# Shaping a minibinder against an excisionase family protein

The starting design is a 92-residue minibinder that lays two helices against its target, an excisionase family DNA-binding protein from Bacillota.

Target sequence: MRQLRTDEKLLLSVEEAASLLGLSRSKFYLELDKGTFLSVRVGRSRRVPRQWLEDWVQGQIDHAQDRR

Starting binder sequence: SQLEEEEETLNTYKQLQLYFKNAFHRLSRKIRKLKRERKKNKNDKKAVKKIKKKIKRAKARRNRTSKSISAITEYIKDQQAKVKAAKAAAAQ

Computed backbone of the complex, before any changes:
């Protein structure tokens, strides 16, 4: 079984998602509780769809660029 | 139960697949709207440049969405096998 990199995974762990944003695990959970990020439950684990998170980040960048 | 967990996971994957398919269609409509807008503003070079950038972004996002649909489809196939195995185990 090949180890997948974060950019190859469909569903990220909370640690992977937080790392992608440069947030601590606890800060990421705080934002999840607020509803900031989409998550789904897979078995006993909480997962974040990678593409959704990347689209959210790109949206933030696009808003910043378009404001100029 | 194990069967309930595997069925719940399958449903989650199917909902994600629907989410991505709907996102693909929304992006396709956005791209068509942007192309019409580009044509309407063809004589305004600054507007055309901005619209081309938006089209490029939307196409890139749609391409990523297509890859996500392919990936989640494989997750669904694998999960269907897990549900089948869990049903067999529950029947014993």
């Amino acid at each position: 079984m090949r180890q997948l990199r974060t950019d190859e995974k469909l569903l990220l762990s909370v640690e992977e998602a937080a790392s992608l944003l440069g947030l601590s695990r606890s800060k990421f959970y705080l934002e999840l509780d607020k509803g900031t990020f989409l998550s789904v439950r897979v078995g006993r684990s909480r997962r974040v769809p990678r593409q959704w998170l990347e689209d959210w980040v790109q949206g933030q960048i696009d808003h910043a660029q378009d404001r100029r | 139960s194990q069967l309930e967990e595997e069925e719940e996971t399958l449903n989650t994957y199917k909902q994600l697949q629907l989410y991505f398919k709907n996102a693909f269609h929304r992006l396709s409509r956005k791209i068509r709207k942007l192309k019409r807008e580009r044509k309407k503003n063809k004589n305004d070079k600054k507007a055309v440049k901005k619209i081309k950038k938006k089209i490029k972004r939307a196409k890139a996002r749609r391409n990523r969405t297509s890859k996500s649909i392919s990936a989640i489809t494989e997750y669904i196939k694998d999960q269907q096998a897990k549900v089948k195995a869990a049903k067999a185990a529950a029947a014993q």

On binder helix 1, Thr12, Tyr13, Leu16 and Tyr19 rest against target Val40, Val42, Pro49 and Trp52, respectively. Helix 2 presents Arg57, Arg61 and Arg64 to an acidic stretch formed by target Asp55, Asp62 and Asp66. Further along, binder Thr65 hydrogen-bonds to target Gln51, while binder Ala71, Ile72 and Tyr75 gather around target Leu10.

Every structure and effect described here is computed, and none has been confirmed by experiment. Each round mutates the parent sequence, meaning the best design so far, and is judged against it.

## Round 1: Y75W

Here we examine Y75W, which enlarges a binder tyrosine lying against target Leu10 and Leu11. Predicted binding is greatly diminished by it. The variant cannot be placed reliably on the target, perhaps because the larger ring fits poorly here.

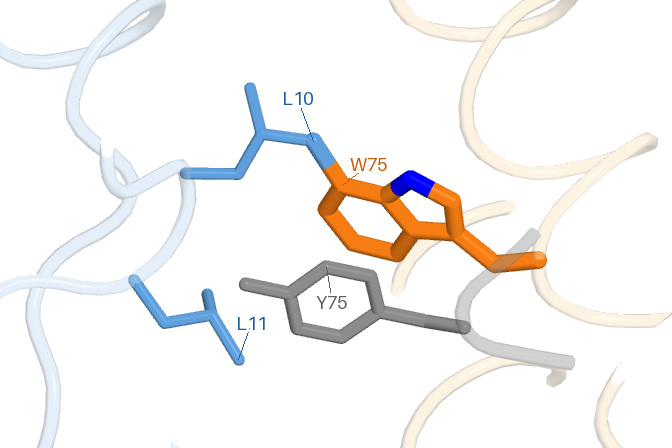
Y75W beside target Leu10 and Leu11, with the old side chain gray, the new one orange and target residues blue. The close-ups each come from a single predicted structure, whose polar contacts are dashed; the text follows the consensus of the predictions, so the two can differ.

## Round 2: R57V

Binder Arg57 forms salt bridges with target Asp62 and Asp66. Evaluating R57V suggests poorer binding to the target. No dependable pose emerges, but a short, uncharged valine is probably a poor partner for these carboxylates.

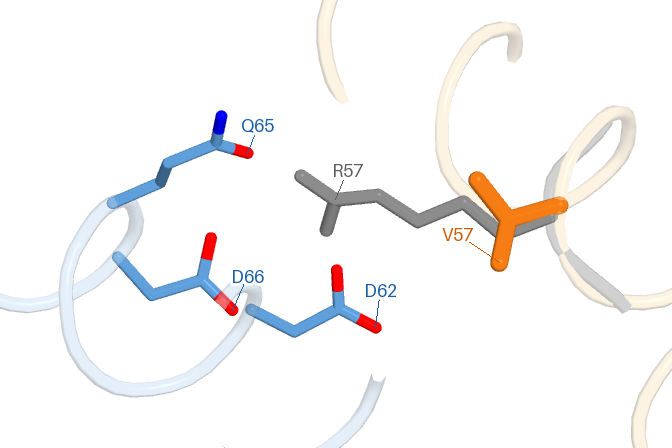
R57V, laid onto the earlier design's pose, near target Asp62, Gln65 and Asp66.

## Round 3: A23L

Ala23, on binder helix 1, has no lasting contact with the target. Upon A23L, the complex is predicted to form more readily. The leucine only grazes target Gln51, while binder Leu16 gains contact with target Leu11, so the benefit may come indirectly from how the helix sits. A23L joins the parent sequence.

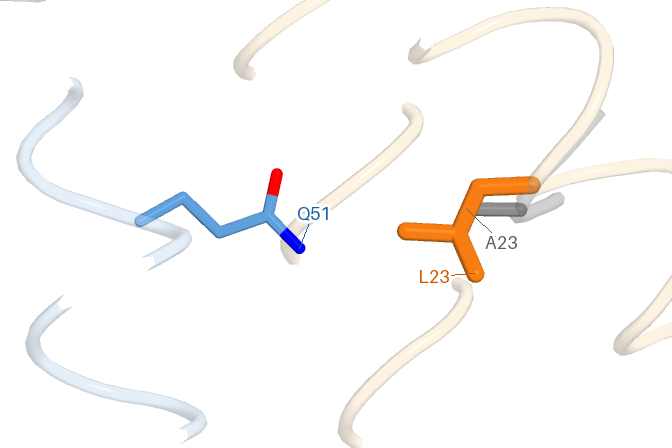
A23L next to target Gln51.

## Round 4: E5P and Y19F

Binder Glu5 brushes target Gly43 and Arg44, and binder Tyr19 leans on target Leu38 and Trp52. The predicted affinity of the E5P and Y19F variant, set against the parent sequence, comes out behind. Phe19 keeps both partners, while Pro5 holds none steadily. Proline may disturb the helix, or the tyrosine hydroxyl may matter; this round cannot separate the two.

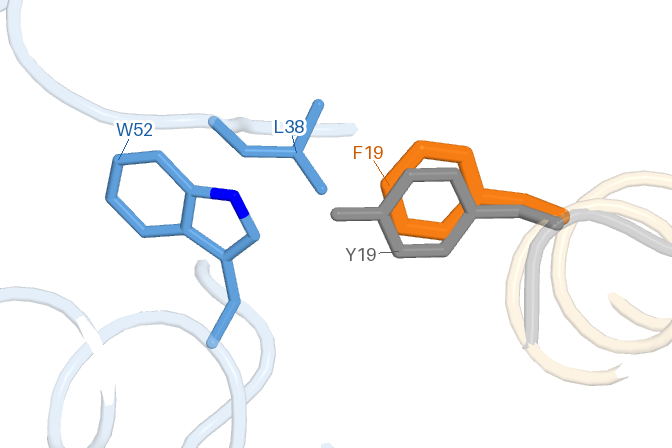
Y19F with target Leu38 and Trp52.

## Round 5: R61Y

Binder Arg61 lies against target Asp55 and forms a salt bridge with it. What R61Y is expected to do to binding, relative to the parent sequence, is reduce it. The tyrosine meets target Gln58 instead, and binder Arg57 loses its bridge to target Asp66. A bulky ring may unsettle the neighboring polar contacts.

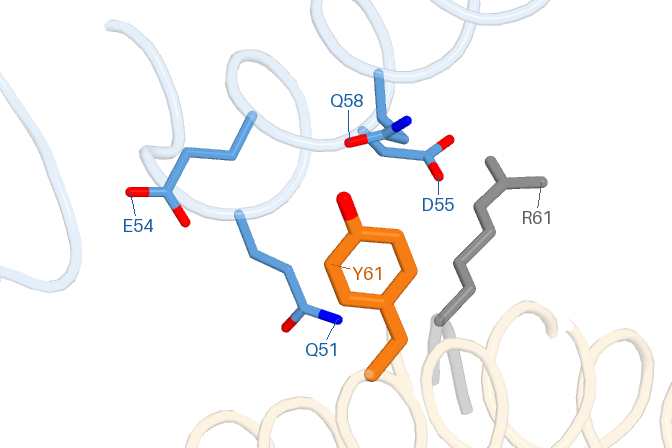
R61Y among target Gln51, Glu54, Asp55 and Gln58.

## Round 6: L16A

Binder Leu16 now nestles against target Leu11 and Val40. What L16A does, basically, is cut predicted binding sharply. The variant has no reliable placement. Alanine probably leaves a gap where leucine covers nonpolar target surface.

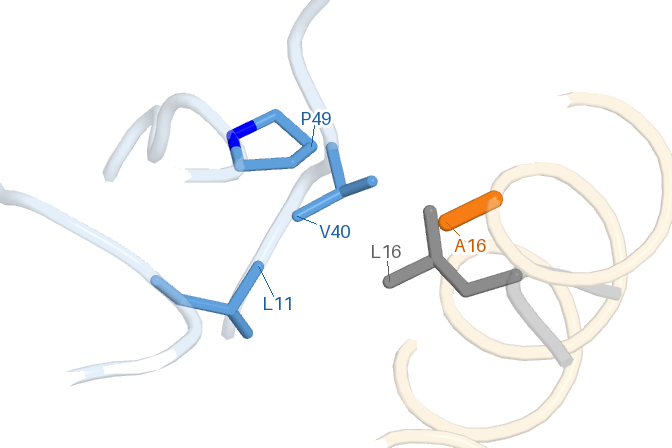
L16A near target Leu11, Val40 and Pro49.

## Round 7: R57K

Here we examine R57K, which replaces the binder arginine paired with target Asp62 and Asp66. Predicted binding is essentially unaffected. Lysine only skims target Gln58 and Asp62, and binder Tyr13 loses contact with target Leu11. Taken with the valine result, this suggests that a long, positive side chain can suffice without steady salt bridges. The parent sequence keeps arginine.

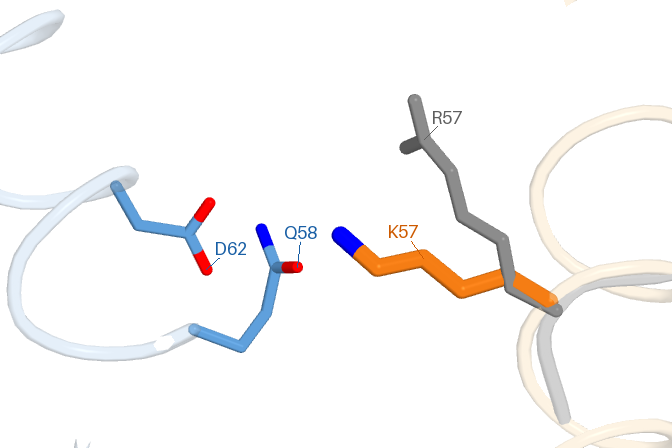
R57K, with the old binder laid onto the new pose, near target Gln58 and Asp62.

## Round 8: T65D

Binder Thr65 hydrogen-bonds to target Gln51. Modelling T65D suggests much poorer binding. The resulting pose is uncertain, but a plausible cause is the cost of burying a negative charge near an already acidic target surface.

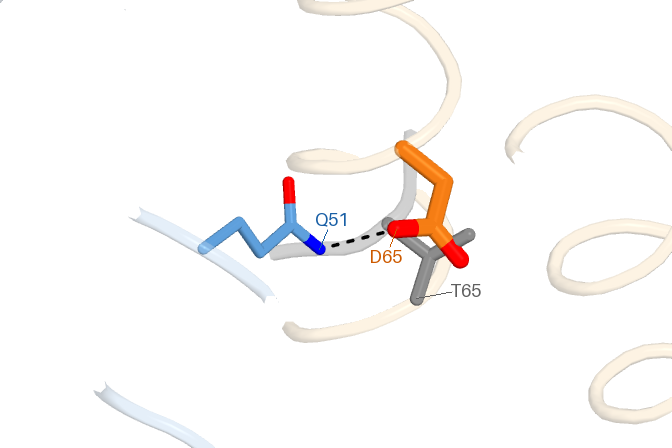
T65D beside target Gln51.

## Round 9: R61I and R64A

Binder Arg61 and Arg64 both form salt bridges with target Asp55, and Arg64 also rests on target Gln51. Upon R61I and R64A, the complex is predicted to form far less readily. No trustworthy arrangement is found. Depriving Asp55 of both positive partners is a likely cause, although neither mutation can be blamed individually.

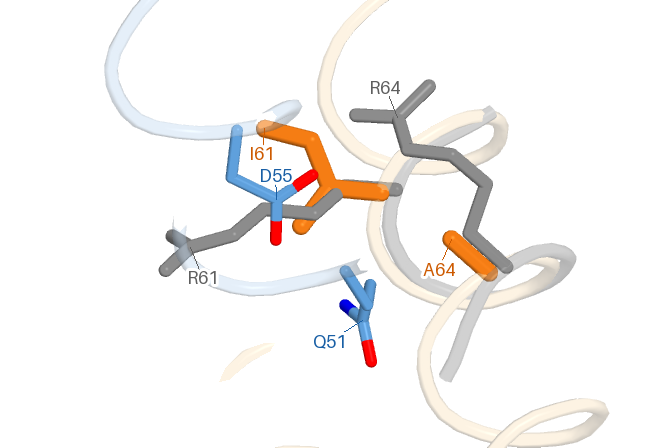
R61I and R64A, laid onto the earlier design's pose, with target Gln51 and Asp55.

## Round 10: R61Q

R61Q puts a neutral amide in place of binder Arg61, a charged partner of target Asp55. The variant's computed affinity, set against the parent sequence, comes out about even. Glutamine still lies against Asp55, without the salt bridge. That bridge therefore seems dispensable, at least while binder Arg64 remains. The mutation is not carried forward.

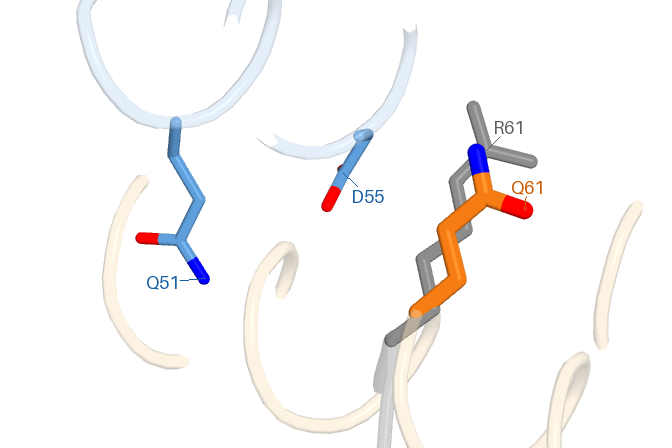
R61Q near target Gln51 and Asp55.

## Round 11: E5Y and L16W

Binder Glu5 lightly touches target Gly43 and Arg44, whereas binder Leu16 sits against target Leu11 and Val40. What the E5Y and L16W variant does to predicted binding is reduce it severely. Its position on the target is unresolved. Tryptophan may overcrowd the space that leucine fills, though a contribution from E5Y cannot be excluded.

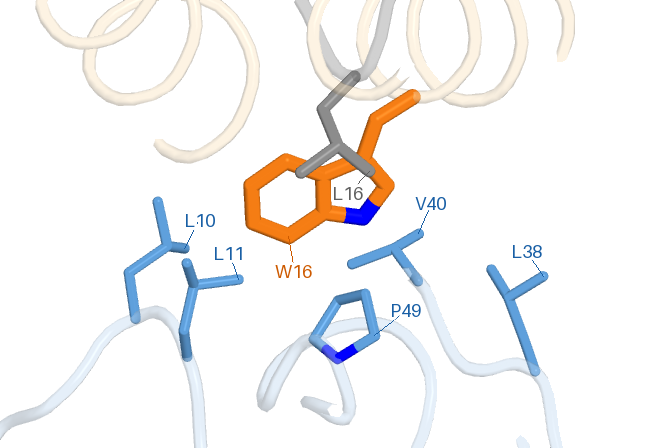
L16W among target Leu10, Leu11, Leu38, Val40 and Pro49.

## Round 12: I72F and Y75V

Binder Ile72 contacts target Leu10, and binder Tyr75 contacts target Leu10 and Leu11. What I72F and Y75V do together is boost predicted binding greatly. Phe72 stays on Leu10, while Val75 settles against target Thr6 and Asp7.

These binder positions are about one helical turn apart, so enlarging one and shrinking the other may fit the helix more closely to the target. Neither mutation is tested alone, so the credit belongs to the pair. Both enter the parent sequence.

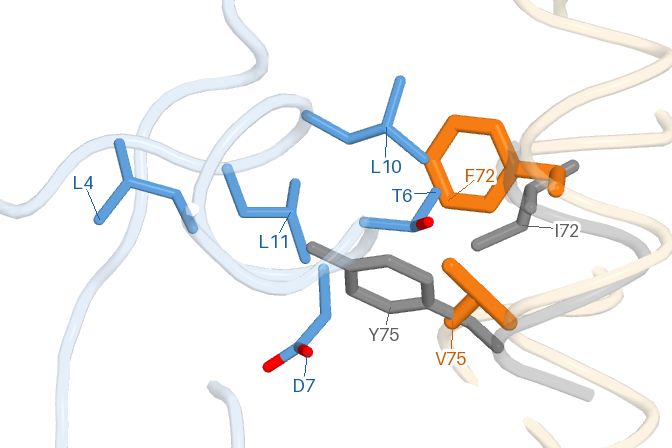
I72F and Y75V with target Leu4, Thr6, Asp7, Leu10 and Leu11.

## Round 13: L16P and F20L

Here we examine L16P with F20L. Binder Leu16 touches target Leu11 and Val40, and binder Phe20 lies against target Gln51. Modelled binding is strongly diminished by the pair, and no credible pose results. Proline lacks the backbone hydrogen-bond donor that a helix needs and may distort helix 1, but losing the aromatic ring could also matter.

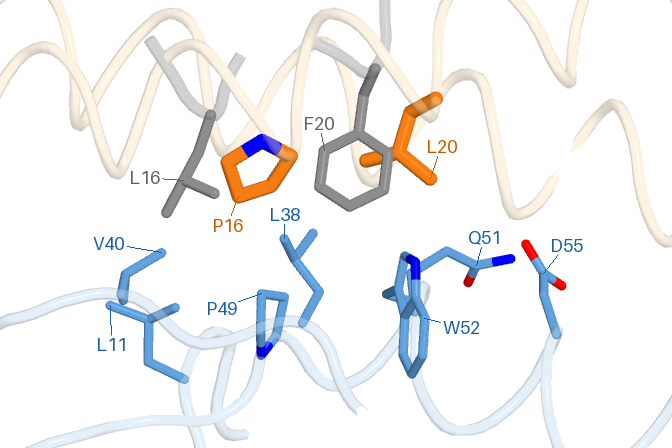
L16P and F20L near target Leu11, Val40, Pro49, Gln51 and Trp52.

## Round 14: F20L

Now the binder ring beside target Gln51 is replaced on its own. Evaluating F20L suggests far poorer binding. Leucine scarcely reaches Gln51, binder Thr12 loses target Val40, and binder Tyr19 loses its hydrogen bond to target Trp52. Phe20 thus appears to help seat much of helix 1. Since F20L is so costly alone, the previous round says little about proline itself.

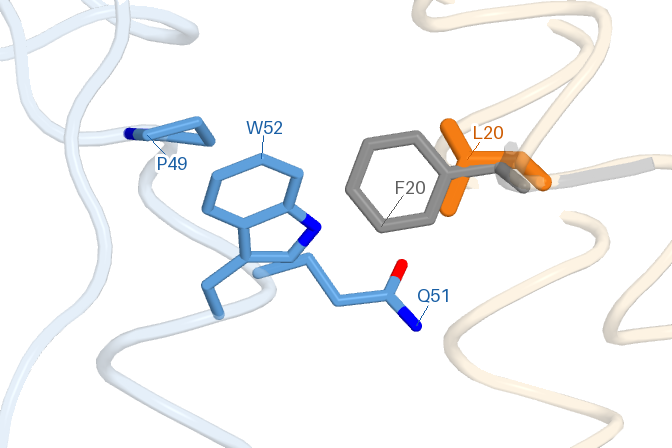
F20L beside target Pro49, Gln51 and Trp52.

## Round 15: Y19G and V75A

Binder Tyr19 rests on and hydrogen-bonds to target Trp52, while binder Val75 meets target Thr6 and Asp7. Upon Y19G and V75A, the complex is expected to form much less readily. Gly19 makes only glancing contact with target Leu38 and Trp52, and Ala75 has no steady partner.

The binder also shifts. Its Tyr13 trades target Leu11 and Val42 for Leu10, its Leu16 picks up target Leu38 and Pro49, and its Arg57 loses the bridge to target Asp62. Trimming side chains on both helices probably removes supports that hold the pose.

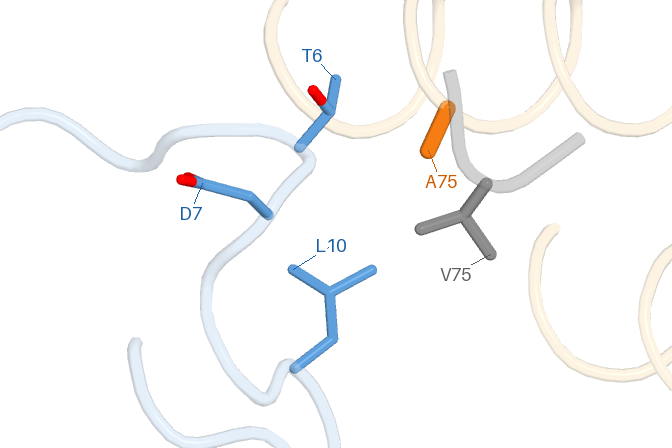
V75A with target Thr6, Asp7 and Leu10.

## Round 16: S68T

Binder Ser68 hydrogen-bonds to target Gln51. The predicted affinity of the S68T variant, set against the parent sequence, comes out ahead. Threonine keeps the bond, while binder Tyr19 gains contact with target Leu38 and binder Phe20 with target Pro49. The added methyl group may tighten local packing without sacrificing the hydroxyl. S68T is carried forward.

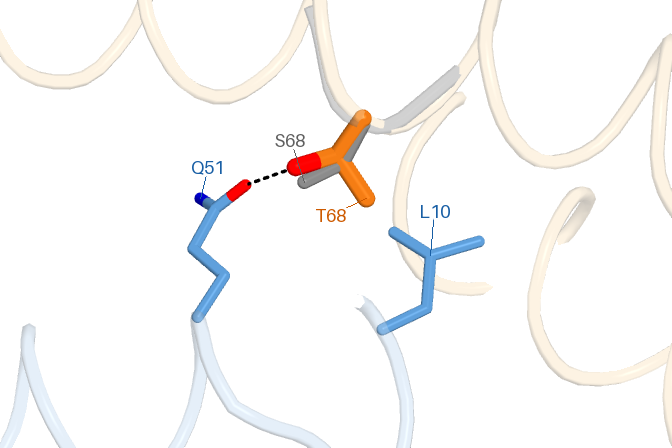
S68T near target Leu10 and Gln51.

## Round 17: A71S and V75W

Binder Ala71 touches target Leu10, and binder Val75 touches target Thr6 and Asp7. What the A71S and V75W variant does to computed binding, relative to the parent sequence, is reduce it. Ser71 stays on Leu10, while Trp75 contacts target Leu10 and Leu11. Binder Glu74 loses its packing and hydrogen bond with target Thr6, and binder Tyr13 loses target Val42. The large ring may push this end of the helix away, consistent with round 1, though serine could contribute.

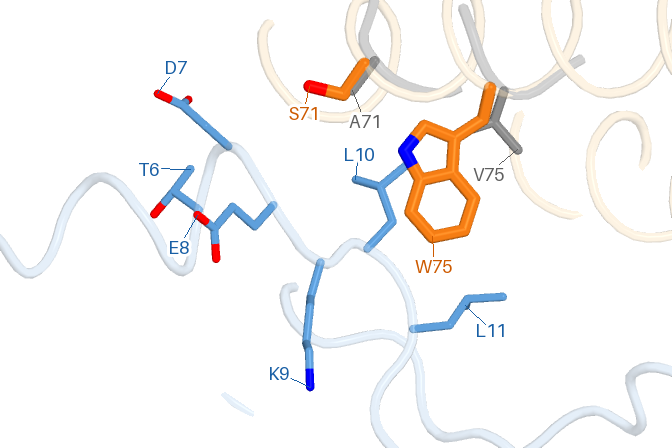
A71S and V75W beside target Thr6, Asp7, Leu10 and Leu11.

## Round 18: L16K

Binder Leu16 has target Leu11 and Val40 as its partners. What L16K does, basically, is lower predicted binding drastically. The variant finds no well-defined pose, probably because these nonpolar neighbors cannot compensate a buried charge.

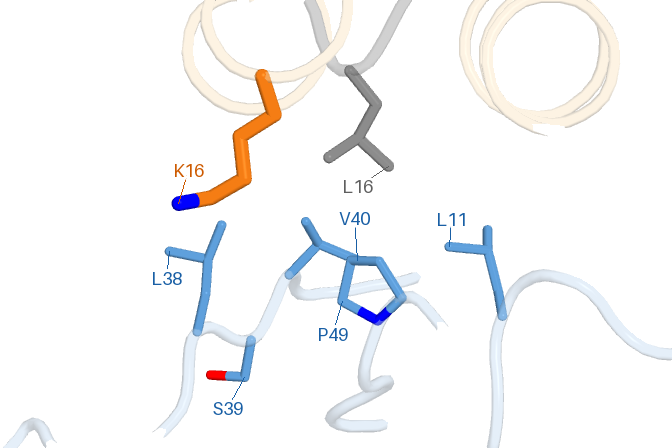
L16K among target Leu11, Leu38, Ser39, Val40 and Pro49.

## The design with A23L, S68T, I72F and Y75V

The best design overall carries A23L, S68T, I72F and Y75V. It is predicted to bind far better than the starting design, and its interface is modelled with confidence.

Final binder sequence: SQLEEEEETLNTYKQLQLYFKNLFHRLSRKIRKLKRERKKNKNDKKAVKKIKKKIKRAKARRNRTSKTISAFTEVIKDQQAKVKAAKAAAAQ

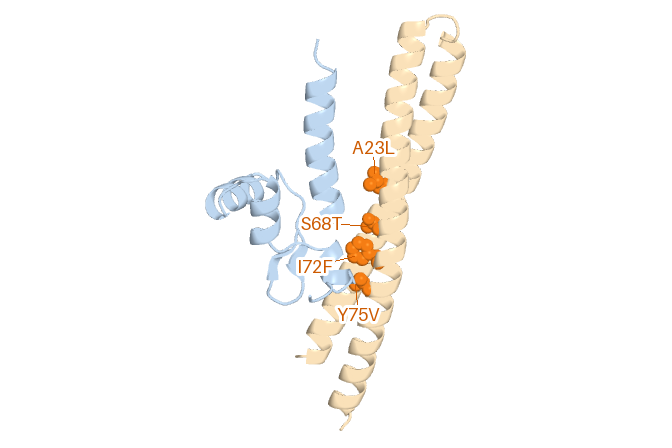
The whole final complex, with the target pale blue, the binder pale orange and side chains that differ from the start as orange spheres.

## What this target wants from a binder

On binder helix 1, the predictions favor well-fitted nonpolar side chains: Leu16 against target Leu11 and Val40, Phe20 against target Pro49 and Gln51, and Tyr19 against target Leu38 and Trp52, although Tyr19 is never mutated alone. Leucine is preferred to alanine at position 23 despite little direct contact.

On helix 2, they favor long positive or polar side chains facing the target's aspartates: arginine or lysine at 57, arginine or glutamine at 61, and probably arginine at 64. Threonines at 65 and 68 supply neutral hydrogen bonds to target Gln51. Phe72 and Val75 are favored as a pair, covering target Leu10, Thr6 and Asp7 alongside binder Ala71 and Glu74.

The predictions argue against a tiny or charged residue at binder position 16, and probably an oversized one. They also disfavor leucine at 20, valine at 57, tyrosine at 61, aspartate at 65, tryptophan at 75, and removing both arginines that face target Asp55.